# Reading a nanobody interface on a NADAR domain protein

The target is a NADAR domain-containing protein from Cellvibrionaceae, and the binder is a 120-residue nanobody (VHH).

Target sequence: MFAHNTEFEHAIAFSRFDAAHFLSTHAQSSFELEGQCWTSAEHYYQTMKYVNTAYAQRIAAAPSAQEAYRLGNVWWRRKRADFKTVRKTLMTRAIYSIAIQNNDVASALLETGDQLIIENSAYQHFWGIGRDQRGENQLGNIWMDVRQKLREKSQQAQGE

Starting nanobody: DVQLVESGGGLVQPGGSLRLSCAASGDISNIFARGWYRQAPGKQRELVATIYSLGRTNYADSVKGRFTISRDNAKNTVYLQMNSLRPEDTAVYYCNAERFNGIMDFDDYWGQGTLVTVSS

The site spans a helical face around target R93, Y96 and I100, a second helical stretch carrying K149 and K153, and a strand region around E32. Numbering is sequential along each chain, so it differs from standard antibody schemes.

Nobody has measured binding here; all structures and outcomes are computed predictions. Each round makes substitutions in the incumbent, meaning the best design so far.

## Round 1: Y52R, S53E, L54F, I103K

In CDR2, Y52 lies against target I100 and Q101 and hydrogen-bonds to the I100 backbone. The backbones of S53 and L54 bond to target E32, and L54 also rests on E32, G35 and Q36. In CDR3, I103 touches target T89.

The complex with these substitutions is likely far looser than with the incumbent, the starting design. No reliable binding pose emerges. New charges and a bulkier residue at 54 may disturb the fit, but their effects can't be separated.

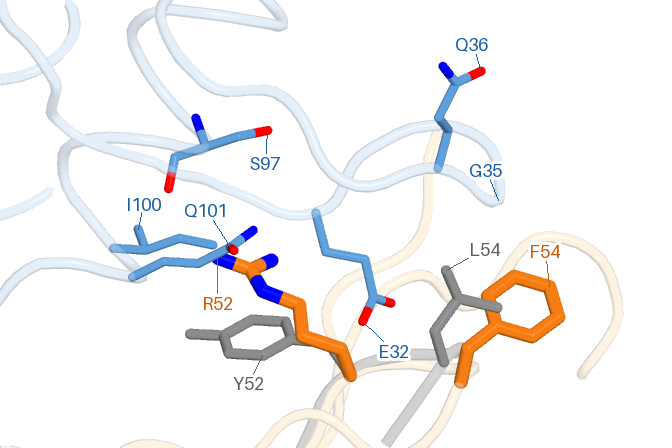
Y52R and L54F laid onto the earlier pose near target E32, Q36, I100 and Q101, with old side chains gray, new ones orange and target residues blue. Dashes in these pictures mark polar contacts in a single prediction; some don't hold up in repeat predictions, and the text doesn't count them.

## Round 2: E98M

The binder's E98, in CDR3, forms a salt bridge with target K153 and both packs against and hydrogen-bonds to target Y96.

This mutant should bind much less avidly than the incumbent. M98 finds no stable partner, the pose shifts, and framework Y37 loses target K153. Methionine can't replace the carboxylate's polar bonds, which plausibly help position this particular design.

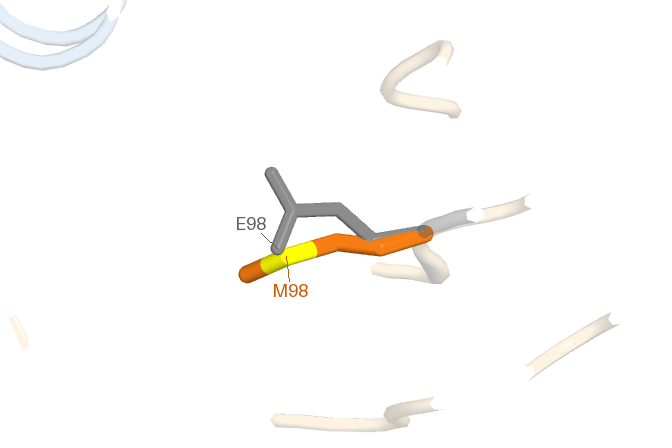
E98M, with the old binder laid onto the new pose and no target residue close enough to draw.

## Round 3: Y52F, E98M, M104Y

E98M returns, now with changes at Y52, the binder's contact with target I100 and Q101, and M104, which only grazes target D145.

Placed in the incumbent, the trio is predicted to shift binding favorably, and all three carry forward. F52 loses the hydrogen bond but keeps its packing, M98 settles against target I100, and Y104 lies on target K88. Better nonpolar packing may repay the lost polar bonds. Evidently the effect of E98M depends on its company.

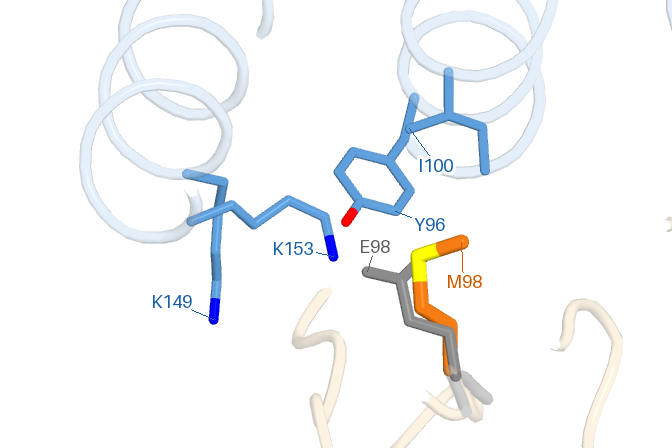
E98M with target Y96, I100, K149 and K153.

## Round 4: F32M, M98I, F106W

F32, in CDR1, covers target Y96 and I100, and M98 also touches I100. F106, in CDR3, sits on target T92, R93 and Y96, with a backbone hydrogen bond to K149.

This variant's predicted binding underperforms the incumbent's. M32 and I98 merely brush the target, while W106 keeps Y96 and the backbone bond but trades T92 and R93 for packing on K149. All are still hydrophobic, so shape is the likely problem.

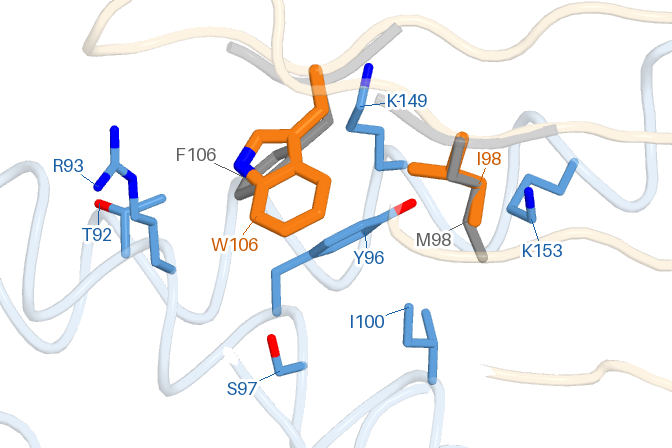
F106W and M98I with target T92, R93, Y96, I100 and K149.

## Round 5: F100H, I103M, Y104R, D108E

These are all in CDR3. F100 packs against target L33 and R93, I103 against T89 and Y104 against K88, while D108 pairs with target K153.

The resulting complex is likely much looser than the incumbent's. H100 and M103 make only glancing contact, and R104 puts a positive charge beside target K88. E108 keeps the salt bridge and adds a hydrogen bond to target Y96. Lost packing and charge repulsion are the natural suspects.

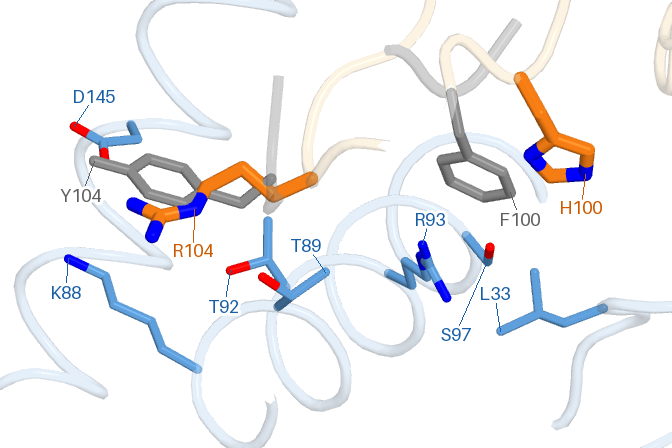
Y104R and F100H with target L33, K88, T89, T92 and R93.

## Round 6: F52N, L54D, R56S, F100L

The binder's F52, L54 and F100 supply packing around target I100, E32 and R93, respectively. R56, in CDR2, hydrogen-bonds to target S30, the Q101 backbone and, through its own backbone, E32.

The mutant should bind far less avidly than the incumbent, and the model can't place it with confidence. Serine lacks arginine's reach, and D54 would put an acid beside target E32. Either could matter, as could losing the aromatic rings.

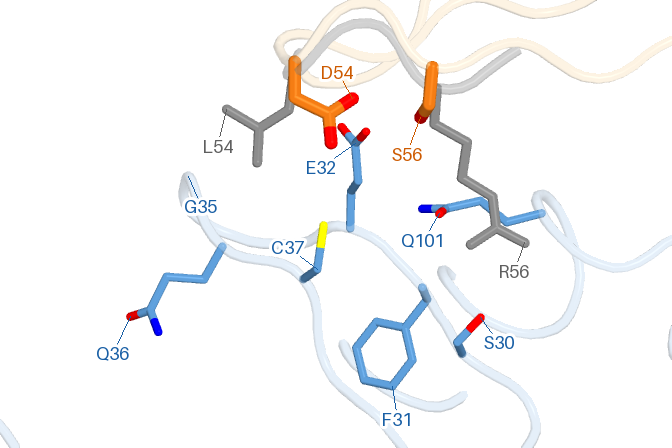
L54D and R56S laid onto the earlier pose near target S30, E32, Q36 and Q101.

## Round 7: L54H

Only L54 changes, the binder residue nestled against target E32, G35 and Q36.

L54H shifts predicted binding sharply for the worse, leaving no trustworthy pose. Histidine has the same backbone groups to offer target E32, so the side chain seems to matter. Leucine's compact, nonpolar shape may seat this loop against the strand.

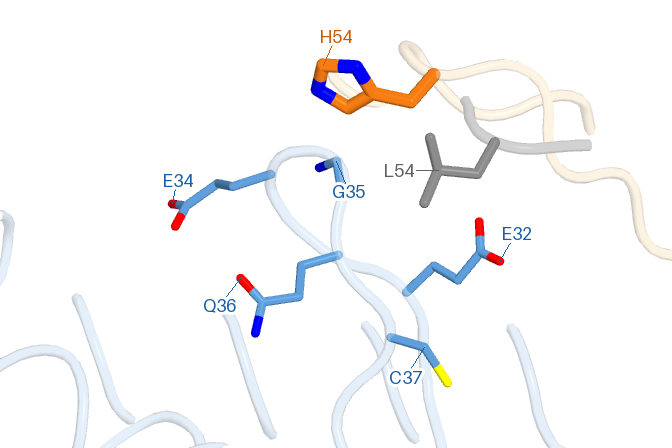
L54H with target E32, G35 and Q36.

## Round 8: L54E, R56H

Both binder positions pack against target E32, and R56 also links target S30 and Q101.

The variant's predicted binding falls far below the incumbent's, without a dependable pose. An added acid and a lost arginine probably suit the neighborhood of target E32 poorly, although round 7 suggests that losing leucine could be enough.

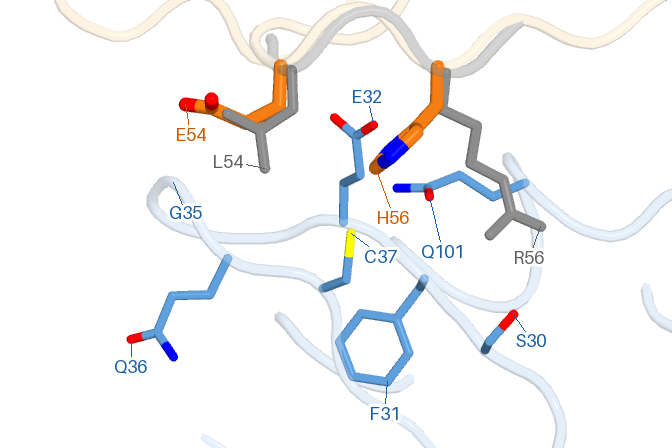
R56H and L54E laid onto the earlier pose near target S30, E32, Q36 and Q101.

## Round 9: F52E, F100D, I103L, D105E

F52 covers target I100 and Q101, and F100 covers target L33 and R93. I103 touches target T89, while D105 just reaches target K149.

This complex is likely far looser than the incumbent's, and its arrangement is uncertain. Burying carboxylates is costly, so acids replacing the phenylalanines seem likelier causes than the conservative changes, though none is isolated.

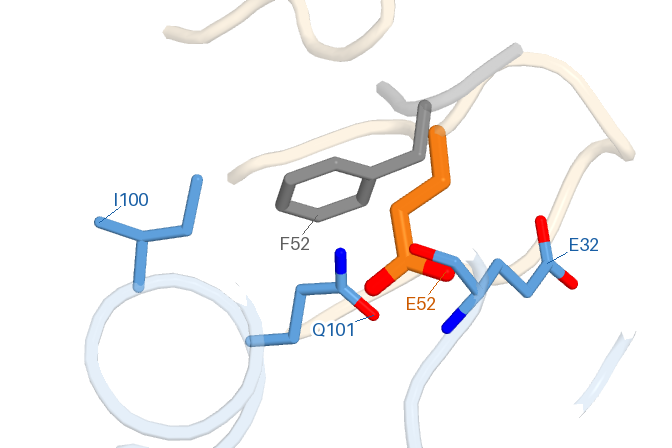
F52E with target E32, I100 and Q101.

## Round 10: F106L

The binder's F106 spreads across target T92, R93 and Y96 and bonds to K149 through its backbone.

The F106L mutant should bind about as well as the incumbent, which stays in place. Leucine retains target Y96 and the backbone bond while giving up T92 and R93. The full ring therefore looks dispensable.

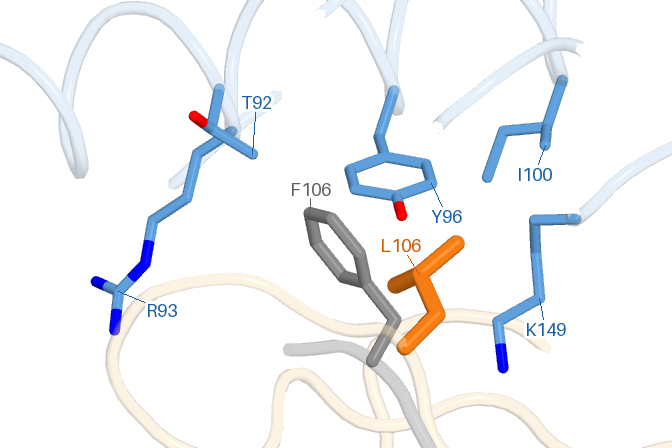
F106L with target T92, R93, Y96, I100 and K149.

## Round 11: A33G

A33, in CDR1, has no consistent contact with the target.

Placed in the incumbent, A33G shifts predicted binding favorably and is kept. G33 has no steady partner either, so the contacts don't explain the gain. Extra backbone freedom beside the binder's F32 is one possibility.

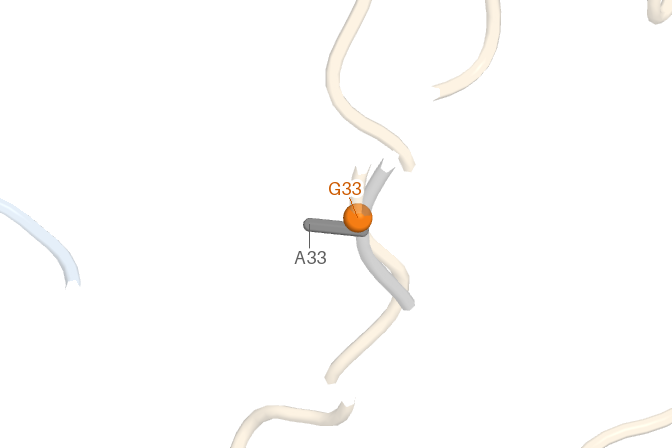
A33G, with no target residue close enough to draw.

## Round 12: F106L, D107I

In the current incumbent, F106 packs on target Y96 and keeps its backbone bond to K149. D107 has no regular partner.

This variant's predicted binding outperforms the incumbent's, so both substitutions stay. L106 reaches target I100 as well as Y96, I107 skims target K149, and the binder's F32 gains target L33 and S97. F106L alone was neutral, which hints at D107I or the combination, but that test preceded A33G.

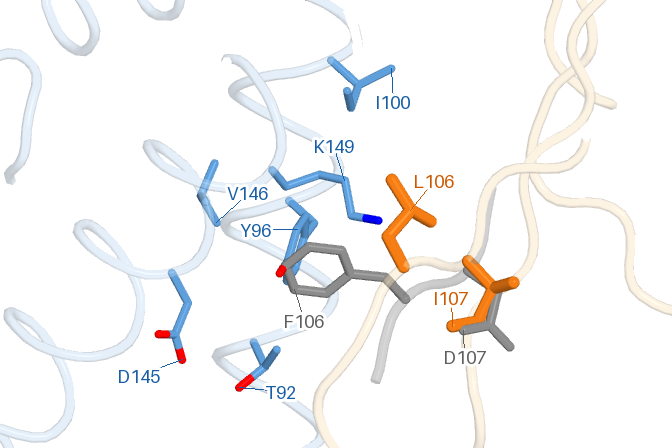
F106L and D107I with target Y96, I100, D145 and K149.

## Round 13: S53N

The binder's S53 now hydrogen-bonds to target E32 through both backbone and side chain.

The complex with S53N is likely no different from the incumbent's, and the substitution is set aside. N53 keeps only the backbone bond, suggesting that the serine hydroxyl adds little.

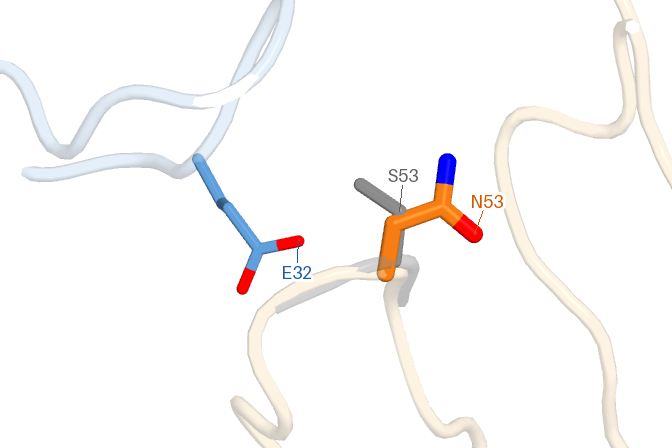
S53N with target E32.

## Round 14: F32Y

The binder's F32 sits against target L33, S97 and I100.

The F32Y mutant should bind much as the incumbent does, so the incumbent stands. Tyrosine preserves the packing and adds hydrogen bonds to target S97 and Q101. These may only repay the cost of taking its hydroxyl out of water.

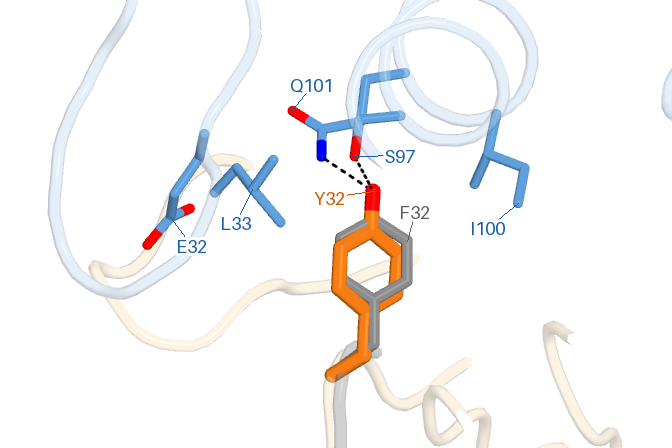
F32Y with target L33, S97, I100 and Q101.

## Round 15: F32Y, S53N, N101S, I103G

The substitutions at F32, by target L33, S97 and I100, and S53, by target E32, return with two in CDR3. There, N101 has no lasting contact and I103 bonds to target T89 through its backbone.

Together they shift predicted binding favorably, and all four carry forward. Y32 again bonds to target S97 and Q101, and N53 holds target E32. S101 gains a backbone bond to target R93, while G103 scarcely meets T89. Since F32Y and S53N were individually neutral, the smaller CDR3 residues may help the loop settle, though the four could also cooperate.

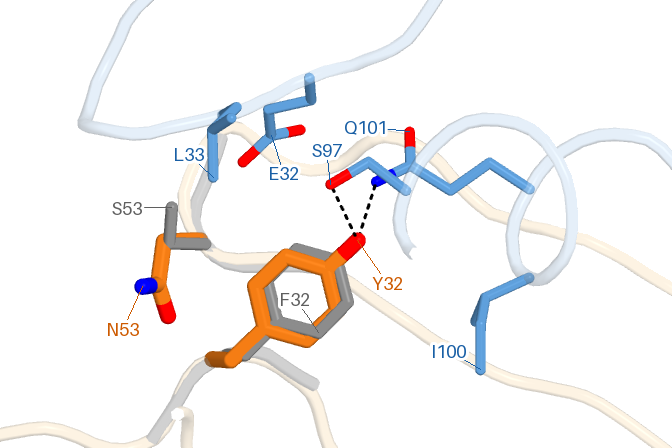
F32Y and S53N with target E32, L33, S97, I100 and Q101.

## Round 16: Y32R, N58D

Y32 rests on target L33 and S97 and bonds to S97 and Q101. N58, in CDR2, touches target Q101 and hydrogen-bonds to N103 and the I100 backbone.

The variant's predicted binding badly underperforms the incumbent's. R32 finds no stable contact, and D58 retains only target N103. Aspartate can't donate a hydrogen bond to a backbone carbonyl as asparagine can, so both changes plausibly contribute.

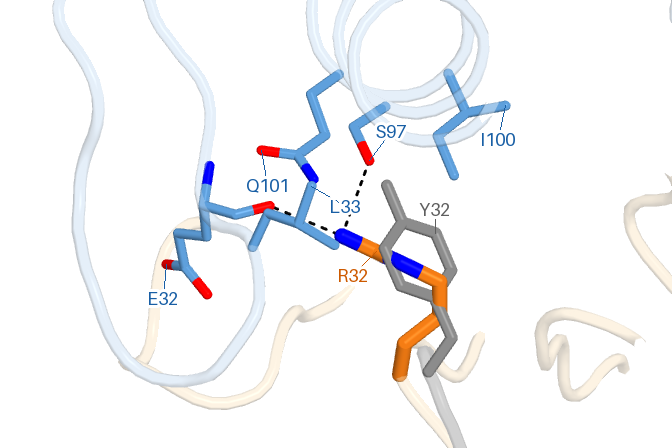
Y32R with target L33, S97, I100 and Q101.

## Round 17: N96T, Y104F

The binder's N96, at the base of CDR3, grazes target K153, and Y104 lies on target K88 and T89.

The complex is likely far looser than the incumbent's. T96 loses touch, F104 moves to target Y96, D145, V146 and K149, and the binder's R56 loses its backbone bond to target E32. The ring's move suggests a rearranged loop, which either substitution could cause.

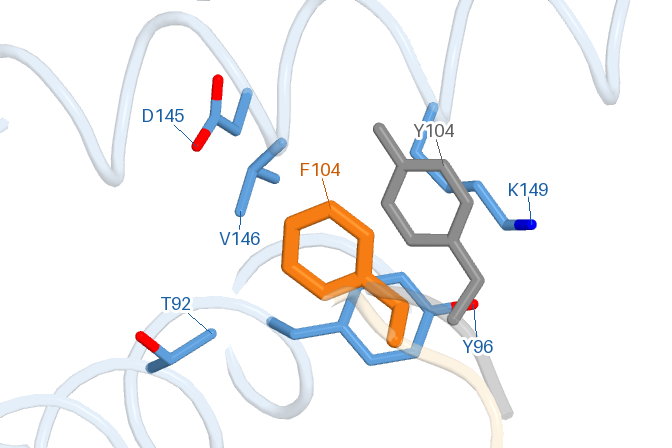
Y104F, with the old binder laid onto the new pose, near target Y96, D145, V146 and K149.

## What the predictions favor

The best design comes from round 15 and carries F32Y, A33G, Y52F, S53N, E98M, N101S, I103G, M104Y, F106L and D107I. It is predicted to bind far better than the start, with a confidently modelled interface.

Final nanobody: DVQLVESGGGLVQPGGSLRLSCAASGDISNIYGRGWYRQAPGKQRELVATIFNLGRTNYADSVKGRFTISRDNAKNTVYLQMNSLRPEDTAVYYCNAMRFSGGYDLIDYWGQGTLVTVSS

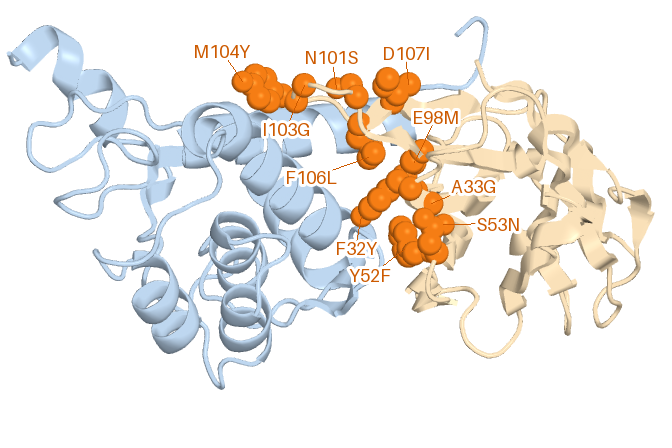
The final complex, with the target pale blue, the binder pale orange and side chains that differ from the start as orange spheres.

The predictions favor well-fitted nonpolar cover over target Y96, I100 and their neighbors: aromatics at binder positions 32, 52 and 100, methionine at 98 alongside F52 and Y104, and leucine or phenylalanine at 106. Tyrosine at 104 covers target K88 and T89, and small residues at binder 33, 101 and 103 accompany gains.

Along the target's E32 strand and nearby Q101, they favor keeping the binder's L54, R56 and N58, with backbone hydrogen bonds that either serine or asparagine at 53 can join. At the other edge, binder D108 pairs with target K149 and K153, while framework Y37, R45 and W110 gather around target K153 and S154.

The clearest things to avoid are replacing L54 and removing the starting design's E98 on its own. Charged replacements for the contacting aromatics also look unfavorable, including arginine beside target K88, although that evidence comes from combined substitutions.